# Mutating a minibinder against Cu-Zn superoxide dismutase

The target is superoxide dismutase [Cu-Zn] from Saccharomycetaceae.

Target sequence: MVSAVAYLNGTYNVSGIVHLTQYTEDSPTNITWYLEGNTPNALRGFHIHEFGNTSNHCMAAGGHYNPFKMNHGAPNATVRHVGDLGNVQTDSYGIAEGFILDDEIKLFGANSVLGRTLVIHSGTDDLGLGNNPESLINGNSGPRAACGIINIL

Starting binder sequence: DVLTLLYQIKLVERMLKRMAKRGDGSSRNKRMRKILKEILKVLKKKLKKAKKKDKKKGGGGHDWGGRGRAA

The predicted pose of the binder on its target:
């Protein structure tokens, strides 16, 4: 079993912790989050980005982690980036907590997400269903509110 | 390093304290607190190992005070 944590921080007063566990390379990855300081009662884009670099307001992390060169999509879509975790739901206090079991995210092997950056956005991911080219790239998710590097625990 | 682990421990402890203040008692909140407590256990164990390693290398520590650990 591999266990990893990302500590998210940024300039938007958004912060939190994301915990990732995978038992074997063939098992789904459990990604569990607790994030605070975001807009209340909203959906906010949540993605793993390619590079382990949080500088320049999280922009140095690059684009979504996309080793198979697919279009952006929902986490349950056949066509998606490996890093495409969709949206997290914030409550009336601006807190998002939840989990997903994901088959694309790996903590083992050549496409492991260890050392890459988790990002939460200040806008809503349209899940590749928007009516513009950016929908297939970044889901029109807006600025990067907070980010953190995924490190083994 | 020791300073990074101390910062991470403080972050987790702060979040646990805020969750206790909300006190909503939901099963989802209870599960998240359990995960954070397990993370805290691991961090404290790593801190003990890192302090032992620092003493072996010469007993000097780095001082990275303030907010210099924000990403």

All structures and outcomes here come from computation, not from experiment.

## Round 1: leucine 11 to methionine, lysine 51 to isoleucine

The starting binder is our first reference. Its Leu11, in helix 1, rests against target Tyr7, while Lys51, in helix 2, has no lasting contact. For the double variant, the predicted strength of binding grows, and it becomes the reference.

Met11 keeps target Tyr7 and adds Ile17. Its longer, flexible side chain is the likelier cause, since binder Ile51 stays out of contact, but the mutations are not separated.

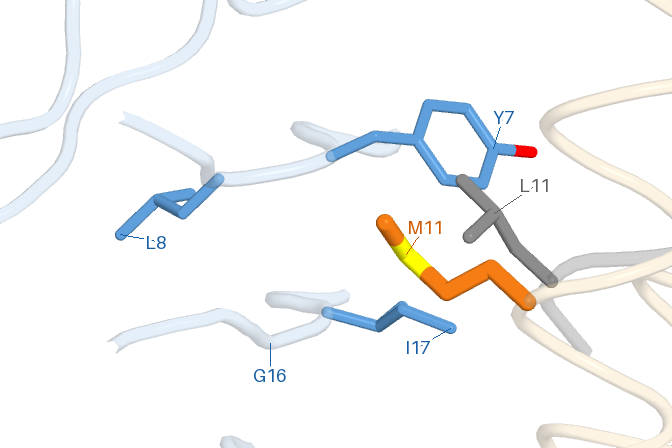
Leucine 11 to methionine, with the old side chain gray, the new one orange, and target Tyr7, Leu8, Gly16 and Ile17 blue. Throughout, dashed lines are the polar contacts of just the one model drawn; the text goes by what most predictions agree on, which may be fewer bonds.

## Round 2: arginine 14 to valine, leucine 36 to methionine, leucine 43 to tyrosine

Binder Arg14, in helix 1, grazes target Ser15 and Glu36. In helix 2, Leu36 meets target Ile17 and Leu43 meets target Tyr7. Relative to the reference, modelled binding deteriorates sharply, so the mutations are dropped.

Val14 loses touch, Met36 adds target Tyr34, and Tyr43 hydrogen-bonds to target Tyr7. Meanwhile, helix 1 loses packing at positions 8, 11 and 12, so the new helix 2 contacts may come at its expense.

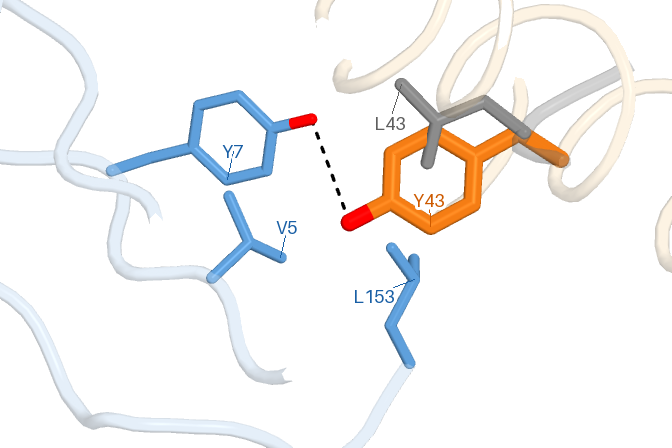
Leucine 43 to tyrosine, beside target Val5, Tyr7 and Leu153.

## Round 3: glutamine 8 to methionine, arginine 31 to leucine, isoleucine 35 to threonine

Binder Gln8, in helix 1, lies against target Tyr7. In helix 2, Arg31 brushes target Asn30, and Ile35 covers target His19 and Thr32. Grafting these mutations onto the reference greatly loosens its predicted grip, and none is kept.

The variant cannot be placed reliably on the target, so contacts cannot tell us why.

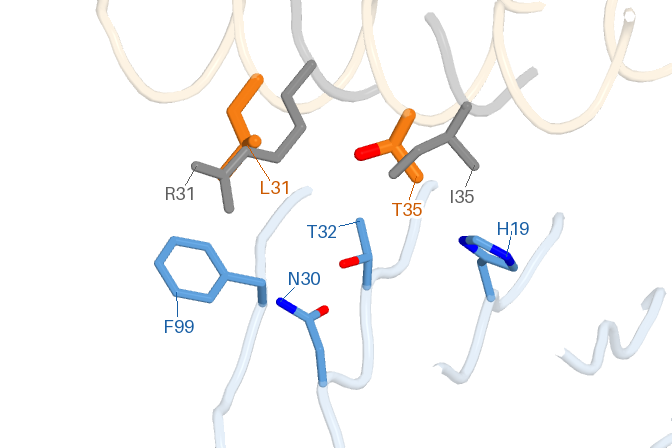
Isoleucine 35 to threonine and arginine 31 to leucine, with target His19, Asn30, Thr32 and Phe99.

## Round 4: arginine 33 to lysine

Binder Arg33, in helix 2, has no regular partner on the target. With lysine there, the design is expected to bind about as well as before, and the reference stands.

Lys33 finds no partner either. Exchanging positive side chains outside the interface presumably matters little.

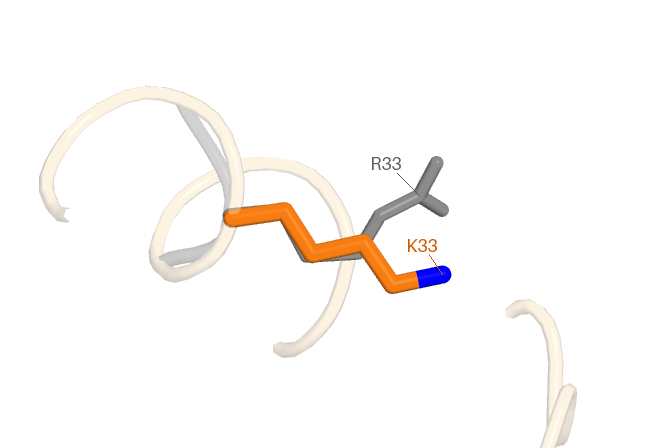
Arginine 33 to lysine, with no target residue near enough to draw.

## Round 5: methionine 15 to phenylalanine

Binder Met15, in helix 1, spans target Ser15, Gly16, Ile17, Tyr34 and Glu36. For the phenylalanine variant, the computed strength of binding holds roughly steady, and the reference keeps methionine.

Phe15 touches the same residues. Target Gly16 has no side chain, which probably leaves room for either a flexible chain or a ring.

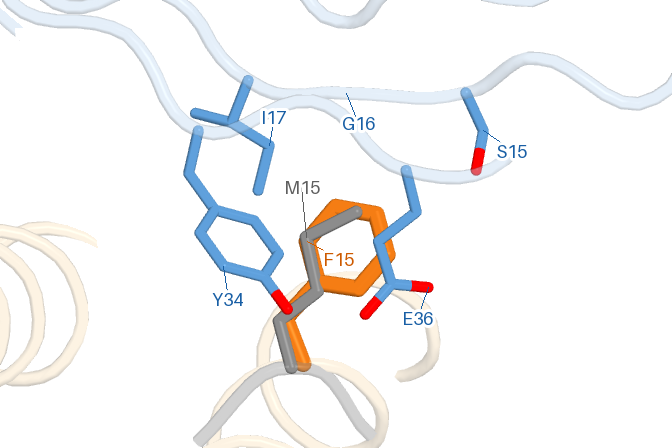
Methionine 15 to phenylalanine, among target Ser15, Gly16, Ile17, Tyr34 and Glu36.

## Round 6: glutamine 8 to methionine

Binder Gln8, the neighbour of target Tyr7, now changes alone. Compared with the reference, predicted binding deteriorates greatly, and glutamine stays.

Met8 still meets target Tyr7, but binder Met15 loses target Glu36 and binder Ile39 loses target Val5. This suggests that a nonpolar residue here shifts how the helices sit. The mutation could be enough to explain round 3.

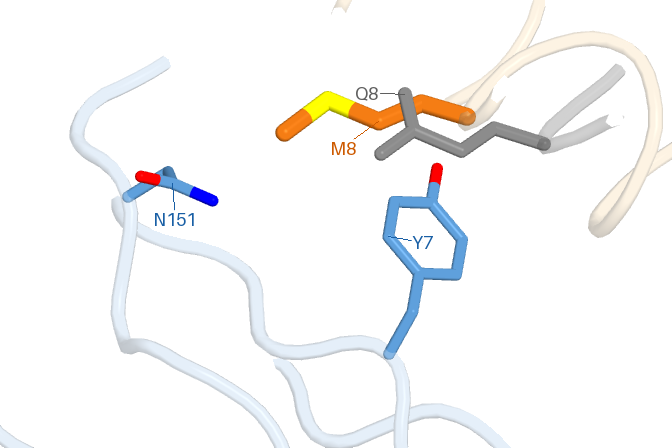
Glutamine 8 to methionine, near target Tyr7 and Asn151.

## Round 7: methionine 15 to asparagine, isoleucine 39 to phenylalanine

Binder Met15 covers the patch around target Gly16, while Ile39, in helix 2, contacts target Val5, Tyr7 and Leu153. Adding both mutations to the reference severely weakens its modelled grip, and they are discarded.

No dependable bound structure emerges. Asparagine may be too short and polar for its patch, or phenylalanine too bulky for its own.

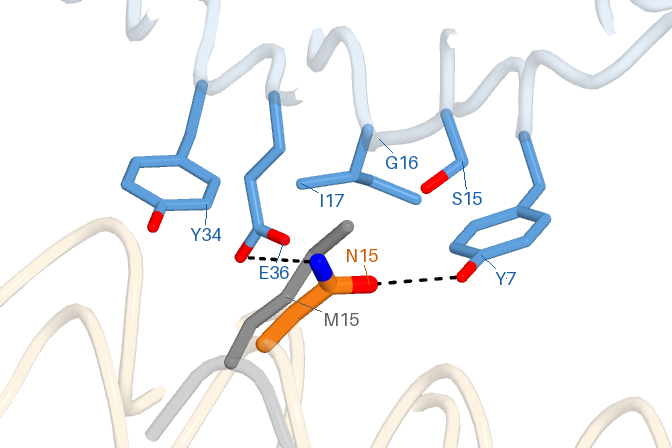
Methionine 15 to asparagine, with target Tyr7, Ser15, Gly16, Ile17, Tyr34 and Glu36.

## Round 8: methionine 15 to tyrosine, valine 42 to threonine, alanine 70 to leucine

Binder Met15 sits over target Gly16 and its neighbours, Val42 in helix 2 touches target Leu153, and Ala70 lies in a loop without stable contact. The binder ends up binding worse in the prediction, so the reference is unchanged.

Tyr15 hydrogen-bonds to target Ser15 and the Gly16 backbone, Thr42 retains target Leu153, and Leu70 stays free. However, binder Met11 and Val12 both lose target Ile17. That loss, or a polar threonine against leucine, may outweigh the new bonds.

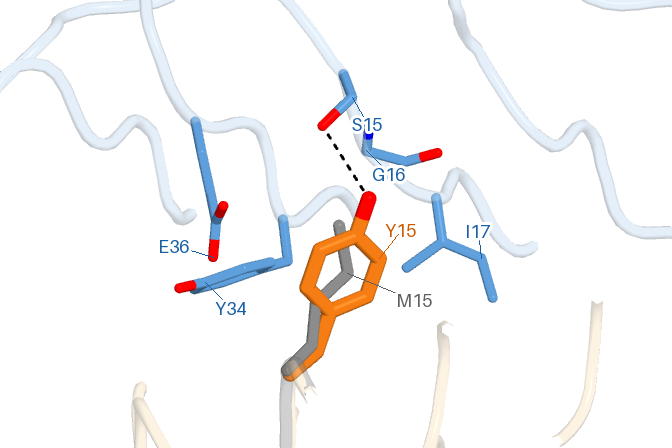
Methionine 15 to tyrosine, beside target Ser15, Gly16, Ile17, Tyr34 and Glu36.

## Round 9: arginine 28 to isoleucine

Binder Arg28, in helix 2, leans on target Glu97 without forming a steady salt bridge. For the isoleucine variant, the predicted strength of binding grows, making it the new reference.

Ile28 lies along target Glu97, Gly98 and Phe99, and binder Met32 gains target Ile17. A compact hydrophobic side chain seems to suit this stretch of strand better than a long charged one, despite the nearby glutamate.

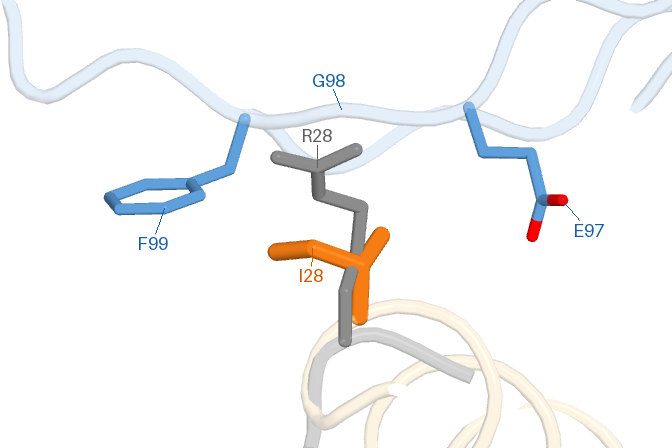
Arginine 28 to isoleucine, with target Glu97, Gly98 and Phe99.

## Round 10: methionine 15 to glutamate, isoleucine 28 to methionine, isoleucine 39 to tryptophan

Binder Met15 occupies the target's Gly16 patch, Ile28 runs along target Glu97 to Phe99, and Ile39 touches target Leu153. Relative to the reference, computed binding deteriorates steeply, and nothing carries forward.

The bound arrangement is too uncertain to interpret. Repulsion between binder Glu15 and target Glu36 is plausible, as is crowding by tryptophan.

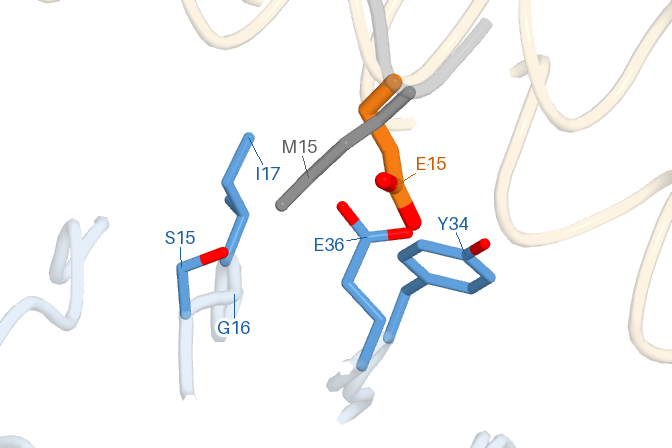
Methionine 15 to glutamate, with the variant laid onto the earlier design's pose beside target Ser15, Gly16, Ile17, Tyr34 and Glu36.

## Round 11: methionine 19 to proline

Binder Met19, in helix 1, rests on target Tyr34. Putting proline into the reference loosens its predicted grip, so methionine remains.

Pro19 makes no lasting contact, and the binder's own Tyr7 loses its hydrogen bond to target Asn9. Proline lacks the backbone NH used in helical hydrogen bonds, so it may distort helix 1 as well as removing a contact.

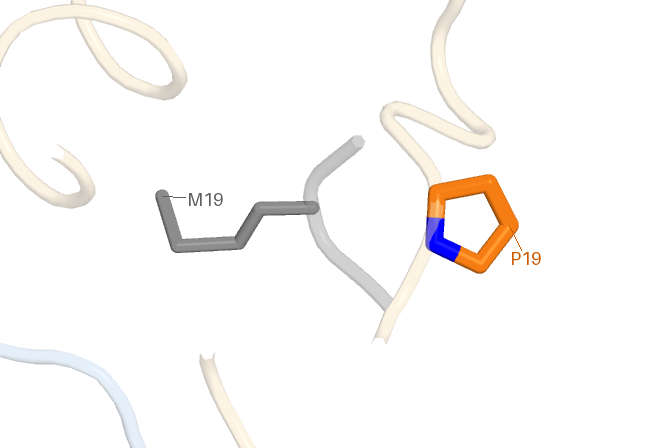
Methionine 19 to proline, with the old binder laid onto the new pose and no target residue close enough to draw.

## Round 12: glutamine 8 to lysine

Binder Gln8 sits against target Tyr7. With lysine, the design is predicted to bind about as well as before, and the reference retains glutamine.

Lys8 preserves the contact. Given the result with methionine, this position seems to prefer a side chain with a polar tip.

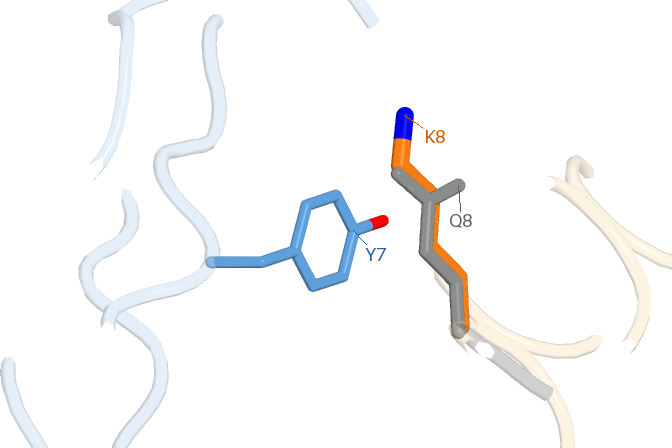
Glutamine 8 to lysine, next to target Tyr7.

## Round 13: methionine 11 to leucine, arginine 18 to phenylalanine

Binder Met11 now reaches target Tyr7, Ser15, Gly16 and Ile17, while Arg18, also in helix 1, forms a salt bridge with target Glu36. For this variant, the modelled strength of binding shrinks, and the pair is dropped.

Leu11 only skims target Tyr7, and Phe18 trades the salt bridge for contact with target Ile95. Either the reduced packing or the missing charge pair could be responsible.

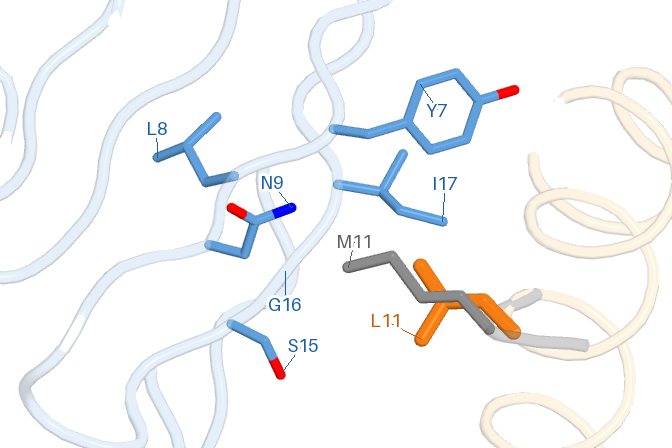
Methionine 11 to leucine, with target Tyr7, Leu8, Asn9, Ser15, Gly16 and Ile17.

## Round 14: methionine 19 to phenylalanine, isoleucine 28 to asparagine, isoleucine 39 to tyrosine

Binder Met19 contacts target Tyr34, Ile28 contacts target Glu97 to Phe99, and Ile39 contacts target Leu153. Against the reference, predicted binding deteriorates markedly, and all three mutations are rejected.

There is no trustworthy model of the complex. Phenylalanine, tryptophan and tyrosine at binder position 39 have now each accompanied such a result. This suggests limited room, although none is tested alone.

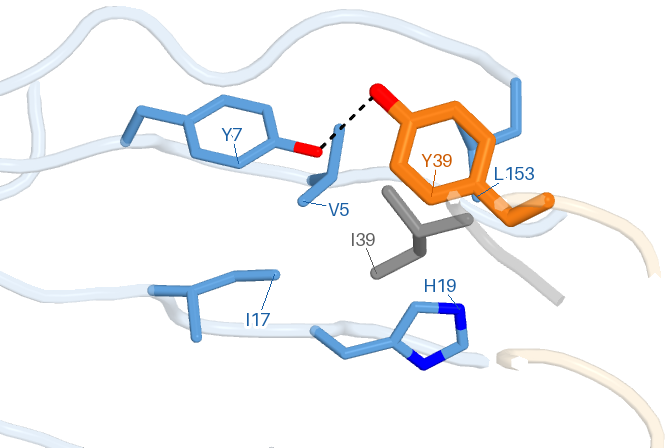
Isoleucine 39 to tyrosine, among target Val5, Tyr7, Ile17, His19 and Leu153.

## Round 15: methionine 11 to leucine, leucine 43 to serine

Binder Met11 stretches from target Tyr7 to Ile17, and binder Leu43 meets that same tyrosine. Grafting the pair onto the reference loosens its computed grip, so neither is kept.

Leu11 and Ser43 both scarcely reach target Tyr7. Poorer coverage of this ring probably costs more than is gained by a new hydrogen bond from binder Arg31 to target Asn30.

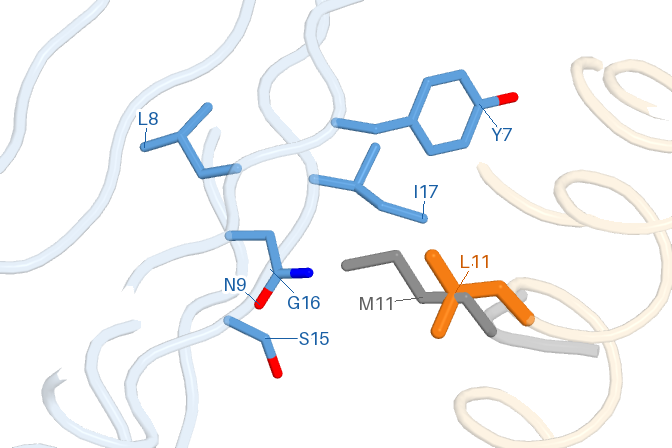
Methionine 11 to leucine, beside target Tyr7 to Asn9 and Ser15 to Ile17.

## Round 16: methionine 15 to tyrosine, alanine 20 to lysine

Binder Met15 covers the target's Gly16 patch, whereas Ala20, in helix 1, has no consistent contact. The binder ends up with about the same predicted affinity, and the reference stands.

Tyr15 again bonds to target Ser15 and the Gly16 backbone, while Lys20 stays unengaged. Binder Tyr7 loses target Asn9 and binder Met11 loses target Tyr7, so gains and losses may cancel.

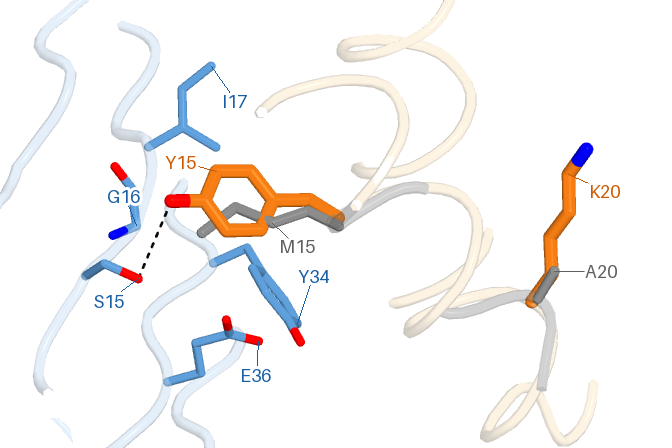
Methionine 15 to tyrosine and alanine 20 to lysine, with target Ser15, Gly16, Ile17, Tyr34 and Glu36.

## Round 17: methionine 15 to tyrosine, methionine 32 to valine, isoleucine 35 to threonine

Binder Met15 lies over the target's Gly16 patch. In helix 2, Met32 touches target Ile17, Thr32, Trp33 and Tyr34, and Ile35 touches target His19 and Thr32. For the triple variant, the predicted strength of binding grows, and it becomes the reference.

Tyr15 forms the same hydrogen bonds as before, Val32 meets target Thr32, Glu97 and Gly98, and Thr35 keeps isoleucine's partners. Binder Ile39 gains target Ile17 and His19. Since the earlier tyrosine variants bring no gain, smaller side chains on helix 2 may help the binder settle around the ring. No single mutation can take the credit.

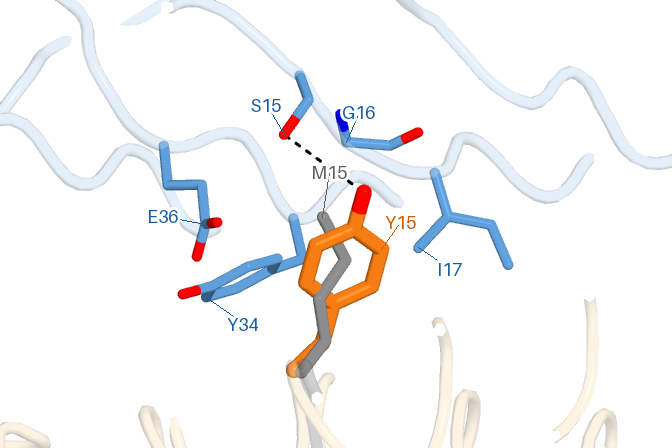
Methionine 15 to tyrosine, among target Ser15, Gly16, Ile17, Tyr34 and Glu36.

## Round 18: leucine 36 to lysine

Binder Leu36 presses against target Ile17. Relative to the reference, modelled binding deteriorates drastically, and leucine stays.

The variant has no reliable placement on the target. A likely reason is the cost of burying a charge against a hydrophobic residue.

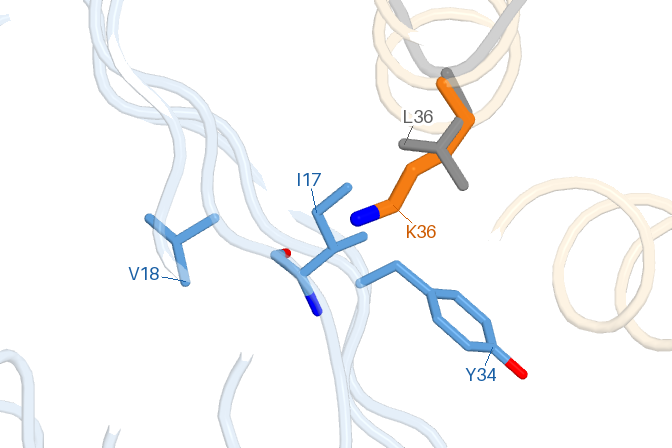
Leucine 36 to lysine, with the variant laid onto the earlier design's pose near target Ile17, Val18 and Tyr34.

## The resulting design

The best design overall comes from round 17 and is predicted to bind far better than the start. It carries Met11 and Ile51 from round 1, Ile28 from round 9, and Tyr15, Val32 and Thr35 from round 17.

Final sequence: DVLTLLYQIKMVERYLKRMAKRGDGSSINKRVRKTLKEILKVLKKKLKKAIKKDKKKGGGGHDWGGRGRAA

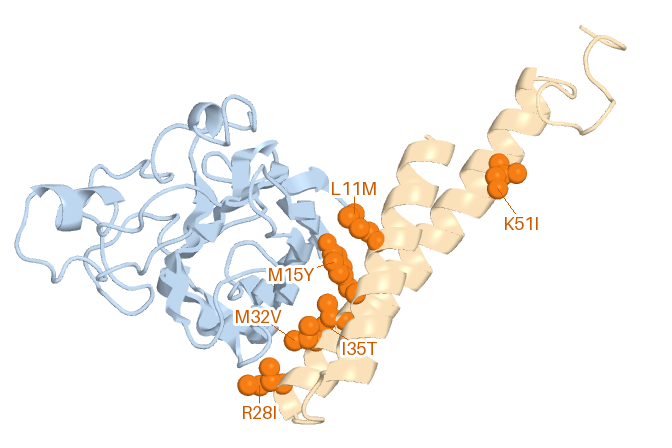
The final complex, with the target pale blue, the binder pale orange, and side chains that differ from the start as orange spheres.

## What this target wants from a binder

The predictions favor two helices laying mostly nonpolar side chains across the target's strands, around Tyr7, Ile17 and Tyr34. On binder helix 1, they favor a polar tip at position 8 and methionine at 11 and 19. Position 15 suits a large uncharged residue, with tyrosine doing best alongside Val32 and Thr35. Binder Arg14 and Arg18 supply salt bridges to target Glu36 in the final model.

On helix 2, the predictions favor isoleucine over arginine at 28, small side chains at 32 and 35 when Tyr15 is present, and aliphatic residues at 36, 39, 42 and 43.

The clearest things to avoid are methionine at 8, proline at 19 and lysine at 36, each of which lowers predicted binding on its own. Aromatic rings at 39, and asparagine or glutamate at 15, also look unfavorable, though that evidence comes only from combined mutations.